Worked Trials on a Nanobody Against an AraC-Family Transcriptional Regulator from Shewanella

Target, an AraC-family transcriptional regulator from Shewanella (possibly one domain of it), numbered from 1: MTSDLDFHLFCPKGALSDLVQGIWSVSRPAEADELHAWLHSDAASGLLINLGAPLGYDEQEVPAGVYLLPVNKQTTRVTLPPGALAVGVRFLPGAGRAWMMERFAFEQGREAITPLTYHAELMALAASLRACRGHRQRLSLTYRWLRANQTLNQPLPRVINEVLQALDRPDADMTAFENGVMSQRQIERYFRRYLEMTPKYYQRLMRARQTLQALKLSPLAPLADIALELGFADQAHMTRELKQLIKITPKRYRQLLTQGAG
Starting nanobody, numbered sequentially from 1: QVQLVQSGGGLVQAGGSLRLSCAASVRSNLPLDLGWYRQAPGKQRELVADITTSGSTNYADSGKGRFTISRDNAKNTVYLQMNRLKPEDTAVYYCHAESTFMFYQHAWGQGTQVTVSS

Co-folded model of the target and the binder:
């Protein structure tokens, strides 16, 4: 876990909060050791502006530049070398991809991380951010840039937002939406386009995150009981899902909660 | 990174009260879930209470009705008010901070001894 991370966050309010869950800035001193951090799986995408030393994103090296991050489908290891300096925007699930496609005429993903170096507006933003002297200035400049470039109403149909909220529950069933405004096929098409995953996969991600909270809130409960309560077939199924999606076992997560004293 | 500094604690007779405080040293504006755990000698650390950024609370059964968790977001400080203390409440109390926004981050306080005499 990453208690040493120099990570600063601003969560916008008002209309921008319908698109952006957070604006962030991170740094690593030139004299510090390399740091590994886990980027949580939240089904979201983001804009990354790397101003410093090349970052690691799982096995991929990410040099200075401006990038669209892929939709986050599982916890990813980020490597912050000495001299790392980056700023970014974390979008809400689905919304950011639609906004980016409209604003920058970007049509499809290619690799896990997509360079955006053709866009003069984004390169100008990066240049202005390089002139900033600290996290507060970088967050403020990025916020003002987002405000100045906010031109859009909701990019997703209201029914898709309702489906996303419903799928946050571990017992949700897609058949509950078959009698709605949208067919299951239409819902799956929108998920593929805007979230780059199926509704079922999204539900798996949300259940995995809820499992971490259950492990924290009930630290003495048998793991098998937690698995059944959250709708896993058994403890082994829960363990496989957390390892795949969050990169940690239930047992290891509990150990971190109980062994991190002093 | 988050650093947690605790204050409060000490020796108290059964039936008495104590208030624990824990201040987060903030280098970032991370939304933090804050909580209190305790560890008696020879036992596992256990949750006492936690409180989310939005103010939602959760209490372990052992202190429910006697303990109250609260927070002051302006000061990034969490409090545990412990009333009607029992000898069984004797333990080292630890505050805990956690954020899951993008990167999982957590920190523990240094611990403070609470001793309840009969």
């Amino acid at each position: 876990m990453t208690s040493d991370l120099d990570f600063h966050l601003f969560c916008p309010k008002g209309a921008l909060s319908d698109l952006v869950q957070g604006i962030w800035s991170v740094s690593r001193p030139a004299e510090a050791d390399e740091l590994h951090a886990w980027l949580h799986s939240d089904a979201a995408s983001g804009l990354l502006i790397n101003l410093g030393a090349p970052l690691g994103y799982d096995e991929q090296e990410v040099p200075a530049g401006v990038y669209l991050l892929p939709v986050n489908k599982q916890t990813t290891r980020v490597t912050l070398p000495p001299g790392a300096l980056a700023v970014g925007v974390r979008f809400l699930p689905g919304a950011g991809r639609a906004w980016m496609m409209e604003r920058f005429a970007f049509e499809q993903g290619r690799e896990a991380i997509t360079p955006l170096t053709y866009h003069a507006e984004l390169m100008a933003l990066a240049a202005s951010l390089r002139a900033c002297r600290g996290h507060r200035q970088r967050l403020s400049l990025t916020y003002r840039w987002l405000r100045a470039n906010q031109t859009l109403n909701q990019p997703l149909p209201r029914v898709i937002n309702e489906v996303l909220q419903a799928l946050d529950r571990p017992d949700a069933d897609m058949t509950a939406f078959e009698n709605g405004v949208m067919s299951q096929r239409q819902i799956e098409r929108y998920f593929r386009r805007y979230l780059e995953m199926t509704p079922k996969y999204y539900q798996r991600l949300m259940r995995a995150r809820q499992t971490l909270q259950a492990l924290k809130l009930s630290p003495l409960a048998p793991l098998a009981d937690i698995a059944l309560e959250l709708g896993f077939a058994d403890q082994a199924h829960m363990t496989r899902e957390l390892k795949q999606l969050i990169k940690i076992t239930p047992k290891r997560y509990r150990q971190l909660l109980t062994q991190g004293a002093g | 990174q988050v650093q947690l500094v605790q204050s409060g604690g000490g020796l108290v007779q059964a039936g008495g009260s104590l208030r624990l405080s824990c201040a987060a040293s903030v280098r970032s504006n991370l939304p933090l879930d804050l909580g209190w755990y305790r560890q008696a000698p020879g036992k596992q650390r256990e949750l006492v209470a936690d409180i989310t950024t939005s103010g939602s609370t959760n209490y372990a059964d052992s202190g429910k009705g006697r303990f109250t968790i609260s927070r002051d977001n302006a000061k990034n400080t969490v409090y545990l008010q412990m009333n009607r203390l029992k000898p069984e409440d004797t333990a080292v109390y630890y505050c805990h901070a956690e954020s899951t926004f993008m990167f999982y981050q957590h920190a523990w306080g240094q611990g403070t001894q609470v001793t309840v005499s009969s």

Every structure and every effect on binding described here comes from a structure prediction model, not from a laboratory measurement.

1. Q: The starting nanobody is the current lead. In its CDR1, Asp33 forms a salt bridge with the target's Lys216, while Arg27 and Leu30 have only slight contact with the target's His8 and Phe7. A candidate carries three mutations: Arg27 to Phe, Leu30 to Met and Asp33 to Tyr. How does it compare?
A: It ranks worse, so the lead stays. The model gives no reliable pose, so the new contacts cannot be read. Tyr33 has no negative charge to offer Lys216, which may contribute, but the three mutations are not separated.

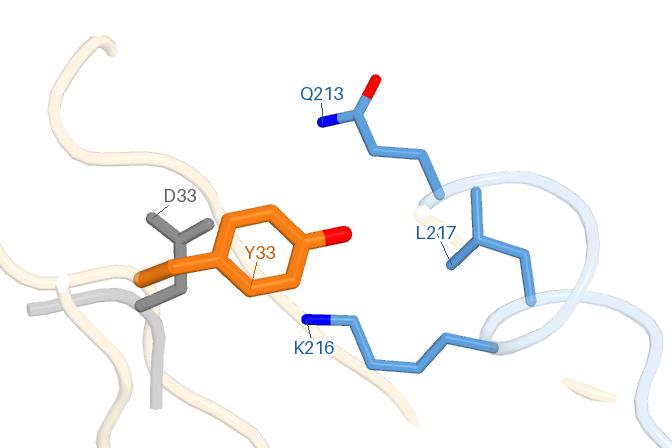
Close-up of Asp33 to Tyr near target residues Gln213, Lys216 and Leu217, with the old side chain gray, the new one orange and the target blue. The close-ups each come from a single predicted structure, whose polar contacts are dashed; the description keeps to bonds found in a majority of the models.

2. Q: In CDR3, Met102 packs on the target's Phe7, Trp24, Leu39 and Arg90, and Phe103 sits among Leu5, Phe7, Ala37, Trp38, Leu39 and Val78. Tyr104 packs on Met1, His40 and Tyr253, and its backbone hydrogen-bonds to Thr2 and His40. What follows from Met102 to Val, Phe103 to Tyr and Tyr104 to Ser together?
A: The candidate is far less likely to bind, by the model, and is dropped. Again there is no trustworthy pose. Val and Ser are smaller than the residues they replace, so lost packing is a plausible cause, though no single mutation can be blamed.

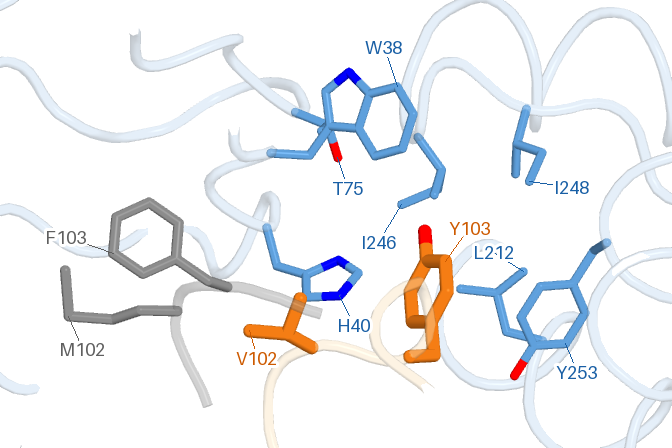
Close-up of Met102 to Val and Phe103 to Tyr, with the variant laid onto the earlier design's pose, near target residues including Trp38, His40 and Tyr253.

3. Q: Asp50, in CDR2, packs on the target's Leu217. What does the single mutation Asp50 to Leu do?
A: It is predicted to strengthen binding by a large margin, and the candidate becomes the current lead. Leu50 packs on both Lys216 and Leu217, while Phe103 loses its contact with Trp38. A greasier side chain may suit Leu217, but so small a change in contacts does not fully explain so large a gain.

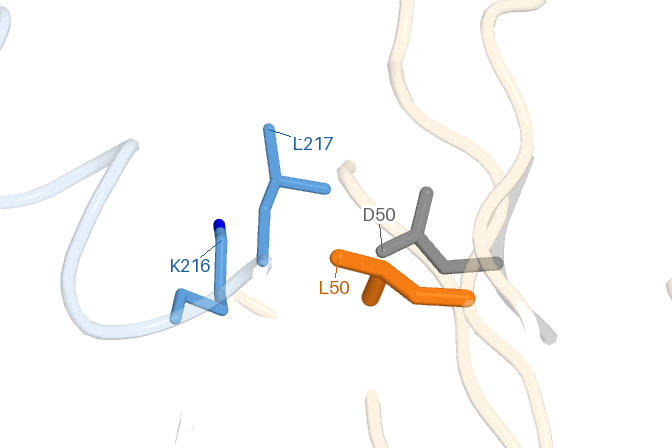
Close-up of Asp50 to Leu beside target residues Lys216 and Leu217.

4. Q: In this lead, Arg27 (CDR1) has no steady target contact. Tyr104 (CDR3) packs on the target's His40 and Tyr253 and shares a backbone-to-backbone hydrogen bond with Trp38. What do Arg27 to Ser and Tyr104 to Trp do together?
A: The candidate ranks better and takes over as the lead. Trp104 packs on Met1, Trp38, His40, Leu212, Ile246, Ile248 and Tyr253, with backbone pairing to Thr2 and Trp38. Ser27 makes only slight contact with His8. The larger aromatic side chain probably helps by covering more of this largely hydrophobic patch, but the two mutations arrive together.

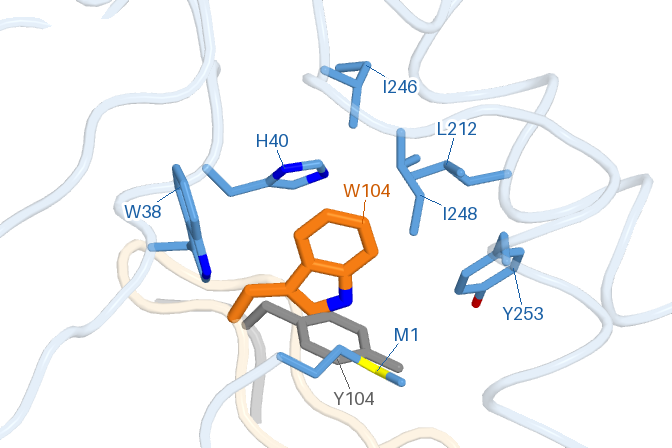
Close-up of Tyr104 to Trp among target residues including Met1, Trp38, Leu212, Ile246, Ile248 and Tyr253.

5. Q: Trp104 now has that broad set of contacts, and its CDR3 neighbor Gln105 packs on the target's Leu5 and Phe7. How does a candidate with Trp104 to Arg and Gln105 to Phe fare?
A: Binding is predicted to weaken, and the lead is kept. Arg104 keeps its backbone bond with Trp38 but packs only on Trp38 and His40, and Phe105 shifts to Ser3. Arg is charged and not aromatic, so it is probably a poorer match for the hydrophobic patch; the share due to Phe105 is unknown.

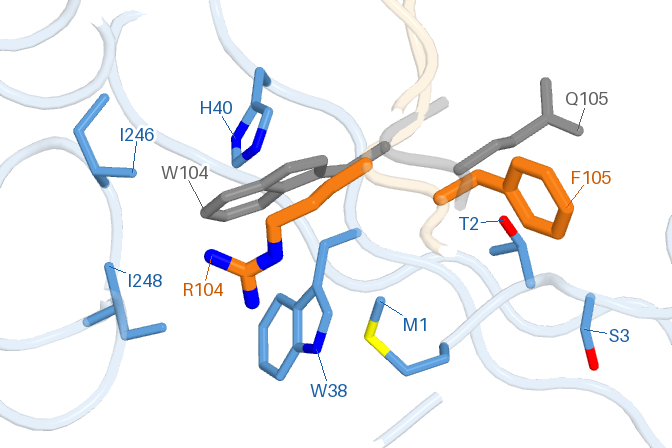
Close-up of Trp104 to Arg and Gln105 to Phe near target residues including Met1, Ser3, Trp38, His40 and Ile246.

6. Q: The same Trp104, with the same contacts, is now changed alone, to Asn. What is the result?
A: This candidate ranks far worse and is not carried forward. Asn104 has only faint contact with the target's Trp38 and His40, and Glu98 loses its contacts with Tyr253. Asn is small and polar, so it likely cannot replace the packing of the Trp ring. Here position 104 is tested by itself.

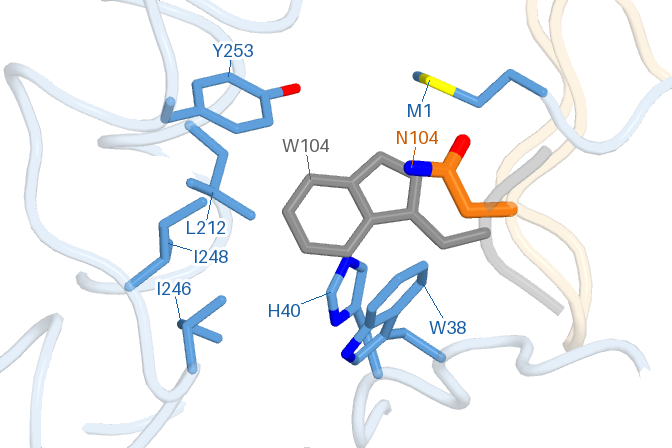
Close-up of Trp104 to Asn near target residues including Met1, Trp38, His40, Leu212 and Tyr253.

7. Q: Two CDR1 residues change: Ser27, in slight contact with the target's His8, and Asp33, which packs on Lys216 and forms a salt bridge with it. What do Ser27 to Ala and Asp33 to Asn do?
A: By the model, the candidate is far less likely to bind, and the lead stands. Ala27 touches His8 as lightly as Ser27 did, while Asn33 keeps only slight contact with Lys216. Asn is neutral, so the lost salt bridge is a likely factor, though the pair is not separated.

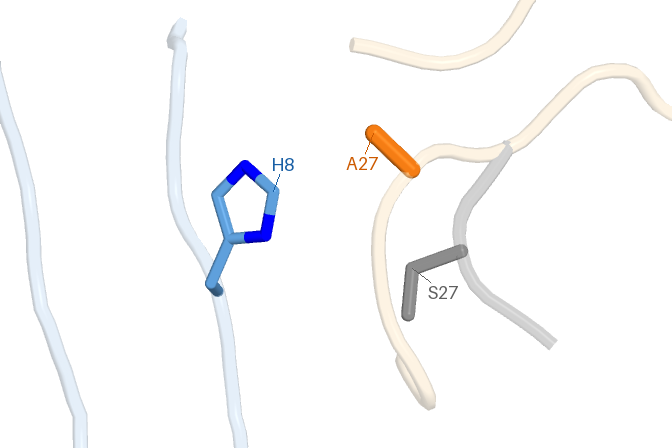
Close-up of Ser27 to Ala beside target residue His8, with the old binder laid onto the new pose.

8. Q: Three CDR2 residues change. Leu50 packs on the target's Lys216 and Leu217, Thr53 has no steady contact, and Asn58 packs on Leu217 while its side chain hydrogen-bonds to that residue's backbone. What happens with Leu50 to Asp, Thr53 to Ser and Asn58 to Thr?
A: The model ranks this candidate better, and it becomes the lead. Asp50 forms a salt bridge with Lys216 and still packs on Leu217; Thr58 packs on Leu217 without the hydrogen bond, and Ser53 touches nothing steadily. Framework residues Tyr37 and Gln44 gain contacts with Leu257 and Thr258. Opposite charges at Asp50 and Lys216 may help, but the three mutations share the credit.

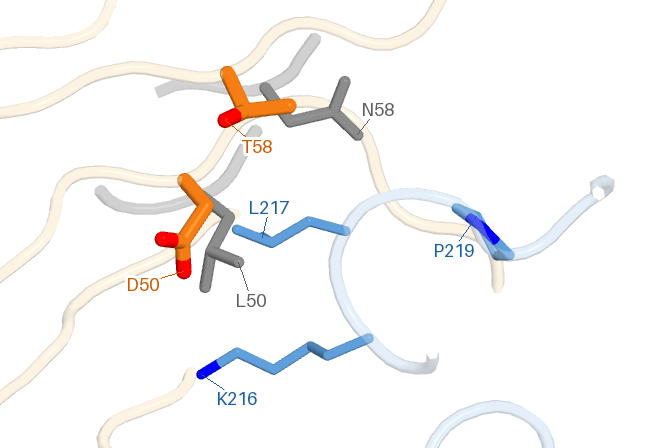
Close-up of Leu50 to Asp and Asn58 to Thr near target residues Lys216, Leu217 and Pro219.

9. Q: Glu98, in CDR3, forms a salt bridge with the target's Lys216 and a hydrogen bond to Tyr253. Does Glu98 to Asp, which preserves the charge, change the ranking?
A: Yes: it ranks far worse, and the lead remains. Asp98 keeps the salt bridge but loses the hydrogen bond to Tyr253. Asp is one carbon shorter, so reach is the likely difference. Some CDR1 and framework contacts also shift.

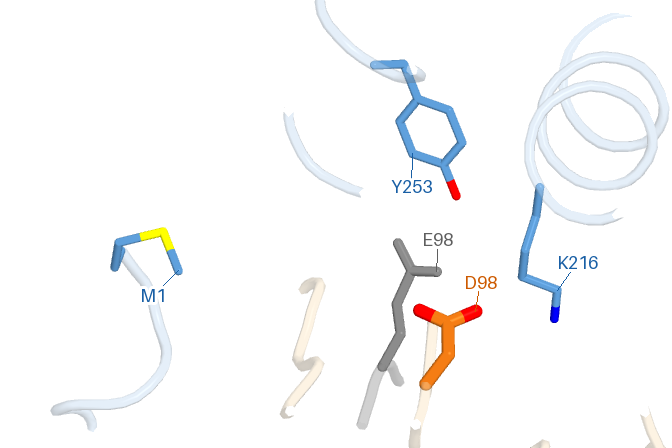
Close-up of Glu98 to Asp near target residues Met1, Lys216 and Tyr253.

10. Q: Phe101, in CDR3, packs on the target's Leu9 and Gln21. What is the effect of Phe101 to Lys?
A: A large loss of binding is predicted, so the mutation is discarded. Lys101 packs on Leu9 alone, and framework residues Tyr37, Gln44 and Arg45 lose contacts with Leu257 and Thr258. A charged, non-aromatic side chain is probably a poor substitute for Phe beside Leu9.

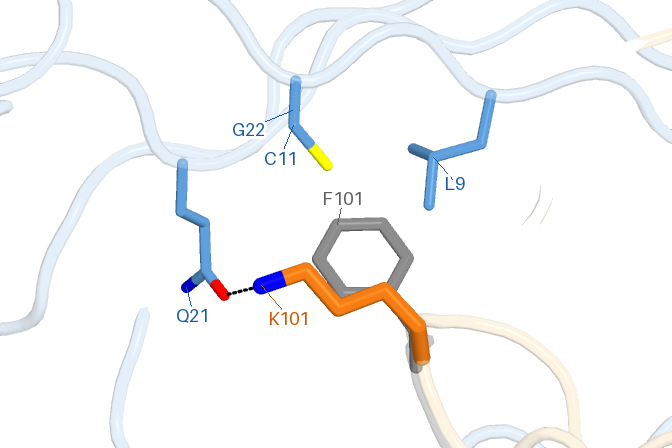
Close-up of Phe101 to Lys near target residues Leu9, Cys11, Gln21 and Gly22.

11. Q: His106, late in CDR3, packs on the target's Met1, Thr2 and Gly262. It pairs backbone to backbone with Thr2, and its side chain hydrogen-bonds to the backbone of Gly262. How does His106 to Asn compare?
A: The two rank about level, and the current lead is retained. Asn106 packs only on Gly262. The contacts suggest a loss that the ranking does not show, and nothing in the pose explains why.

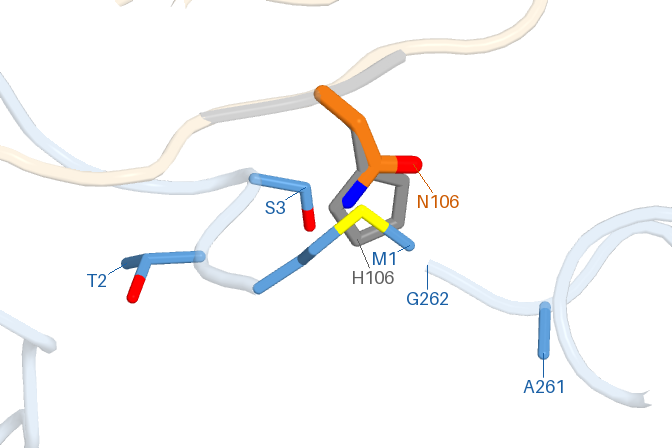
Close-up of His106 to Asn near target residues Met1, Thr2, Ser3, Ala261 and Gly262.

12. Q: Asp50 and Glu98 both form salt bridges with the target's Lys216, and Glu98 also bonds to Tyr253. Thr100, in CDR3, packs on His40 and hydrogen-bonds to Arg209 through both backbone and side chain. What do Asp50 to Gly, Glu98 to Tyr and Thr100 to Glu do together?
A: The candidate ranks far worse and goes no further. No dependable pose is produced. Two negative charges facing Lys216 are gone, a reasonable suspect, but the trial cannot divide the blame.

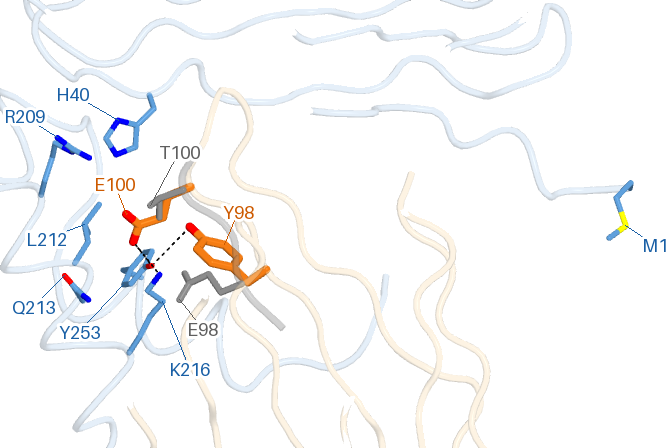
Close-up of Glu98 to Tyr and Thr100 to Glu near target residues including His40, Arg209, Lys216 and Tyr253.

13. Q: In the current lead, Ser27 packs on the target's His8 and hydrogen-bonds to it through both backbone and side chain. What does Ser27 to Thr change?
A: Almost nothing in the ranking: the candidate is about as likely to bind, by the model, and the lead stays. Thr27 keeps only the backbone hydrogen bond. The lost contacts apparently count for little.

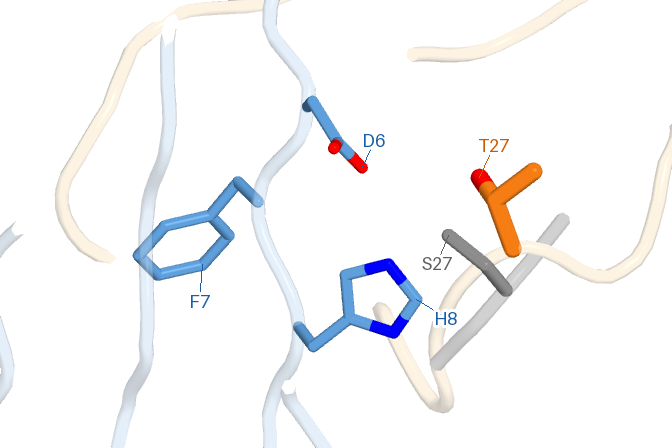
Close-up of Ser27 to Thr near target residues Asp6, Phe7 and His8.

14. Q: Asp33 has only slight contact with the target's Lys216 in this lead. What does Asp33 to Thr do on its own?
A: Predicted binding weakens greatly, and the mutation is rejected. Thr33 has the same slight contact, while Tyr37, Arg45 and Leu47 lose contacts with Leu257, Thr258 and Pro219. The missing negative charge near Lys216 may matter even without a steady salt bridge, though the local contacts alone do not show it.

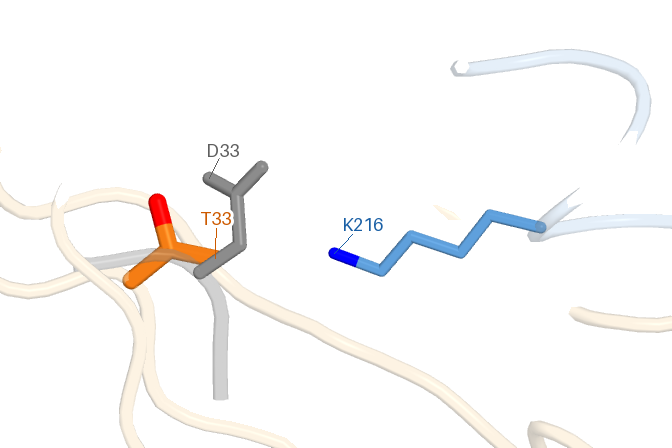
Close-up of Asp33 to Thr beside target residue Lys216.

15. Q: Ser28, in CDR1, packs on the target's His8 and Leu9; Asp50 packs on Leu217 and forms a salt bridge with Lys216. What follows from Ser28 to Thr with Asp50 to Phe?
A: This candidate ranks far worse, leaving the lead in place. Thr28 keeps the same contacts, and Phe50 packs on Lys216 and Leu217 without the salt bridge. Phe cannot pair with the Lys charge, a possible cause, but the mutations are not tested apart.

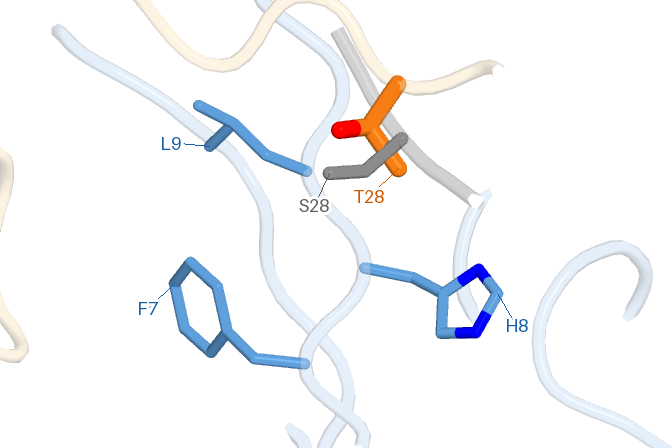
Close-up of Ser28 to Thr near target residues Phe7, His8 and Leu9.

The overall best is the lead from trial 8, predicted to bind far better than the start. It differs by Arg27 to Ser, Thr53 to Ser, Asn58 to Thr and Tyr104 to Trp; position 50 is Asp again.

Final nanobody: QVQLVQSGGGLVQAGGSLRLSCAASVSSNLPLDLGWYRQAPGKQRELVADITSSGSTTYADSGKGRFTISRDNAKNTVYLQMNRLKPEDTAVYYCHAESTFMFWQHAWGQGTQVTVSS

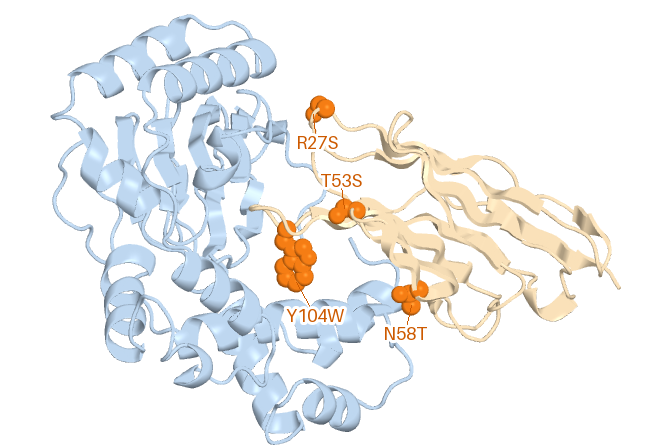
The whole final complex, with the target pale blue, the binder pale orange and the side chains that differ from the start as orange spheres.

What does this target want from a binder? The predictions favor a large aromatic at 104, set against Met1, Leu212, Ile246, Ile248 and Tyr253 of the target: Asn alone there fares far worse, and Arg worse alongside a second mutation. They favor Phe at 101 over Lys, and Glu at 98, where even Asp falls well short. Around the target's Lys216, they favor a negative charge at 33, where Thr alone and Asn or Tyr in combinations all lose. Position 50 is less settled: Leu beats Asp in the early lead, yet Asp returns in the best design alongside two other mutations, and Phe and Gly appear only in losing combinations. Met102 and Phe103 fill a hydrophobic pocket, but they are tested only together with 104, so their separate weight is unknown. Positions 27 and 106 look tolerant, since Thr and Asn there rank about level. What the predictions advise against is a small polar residue at 104, a positive charge at 101, and loss of the acids at 33 and 98.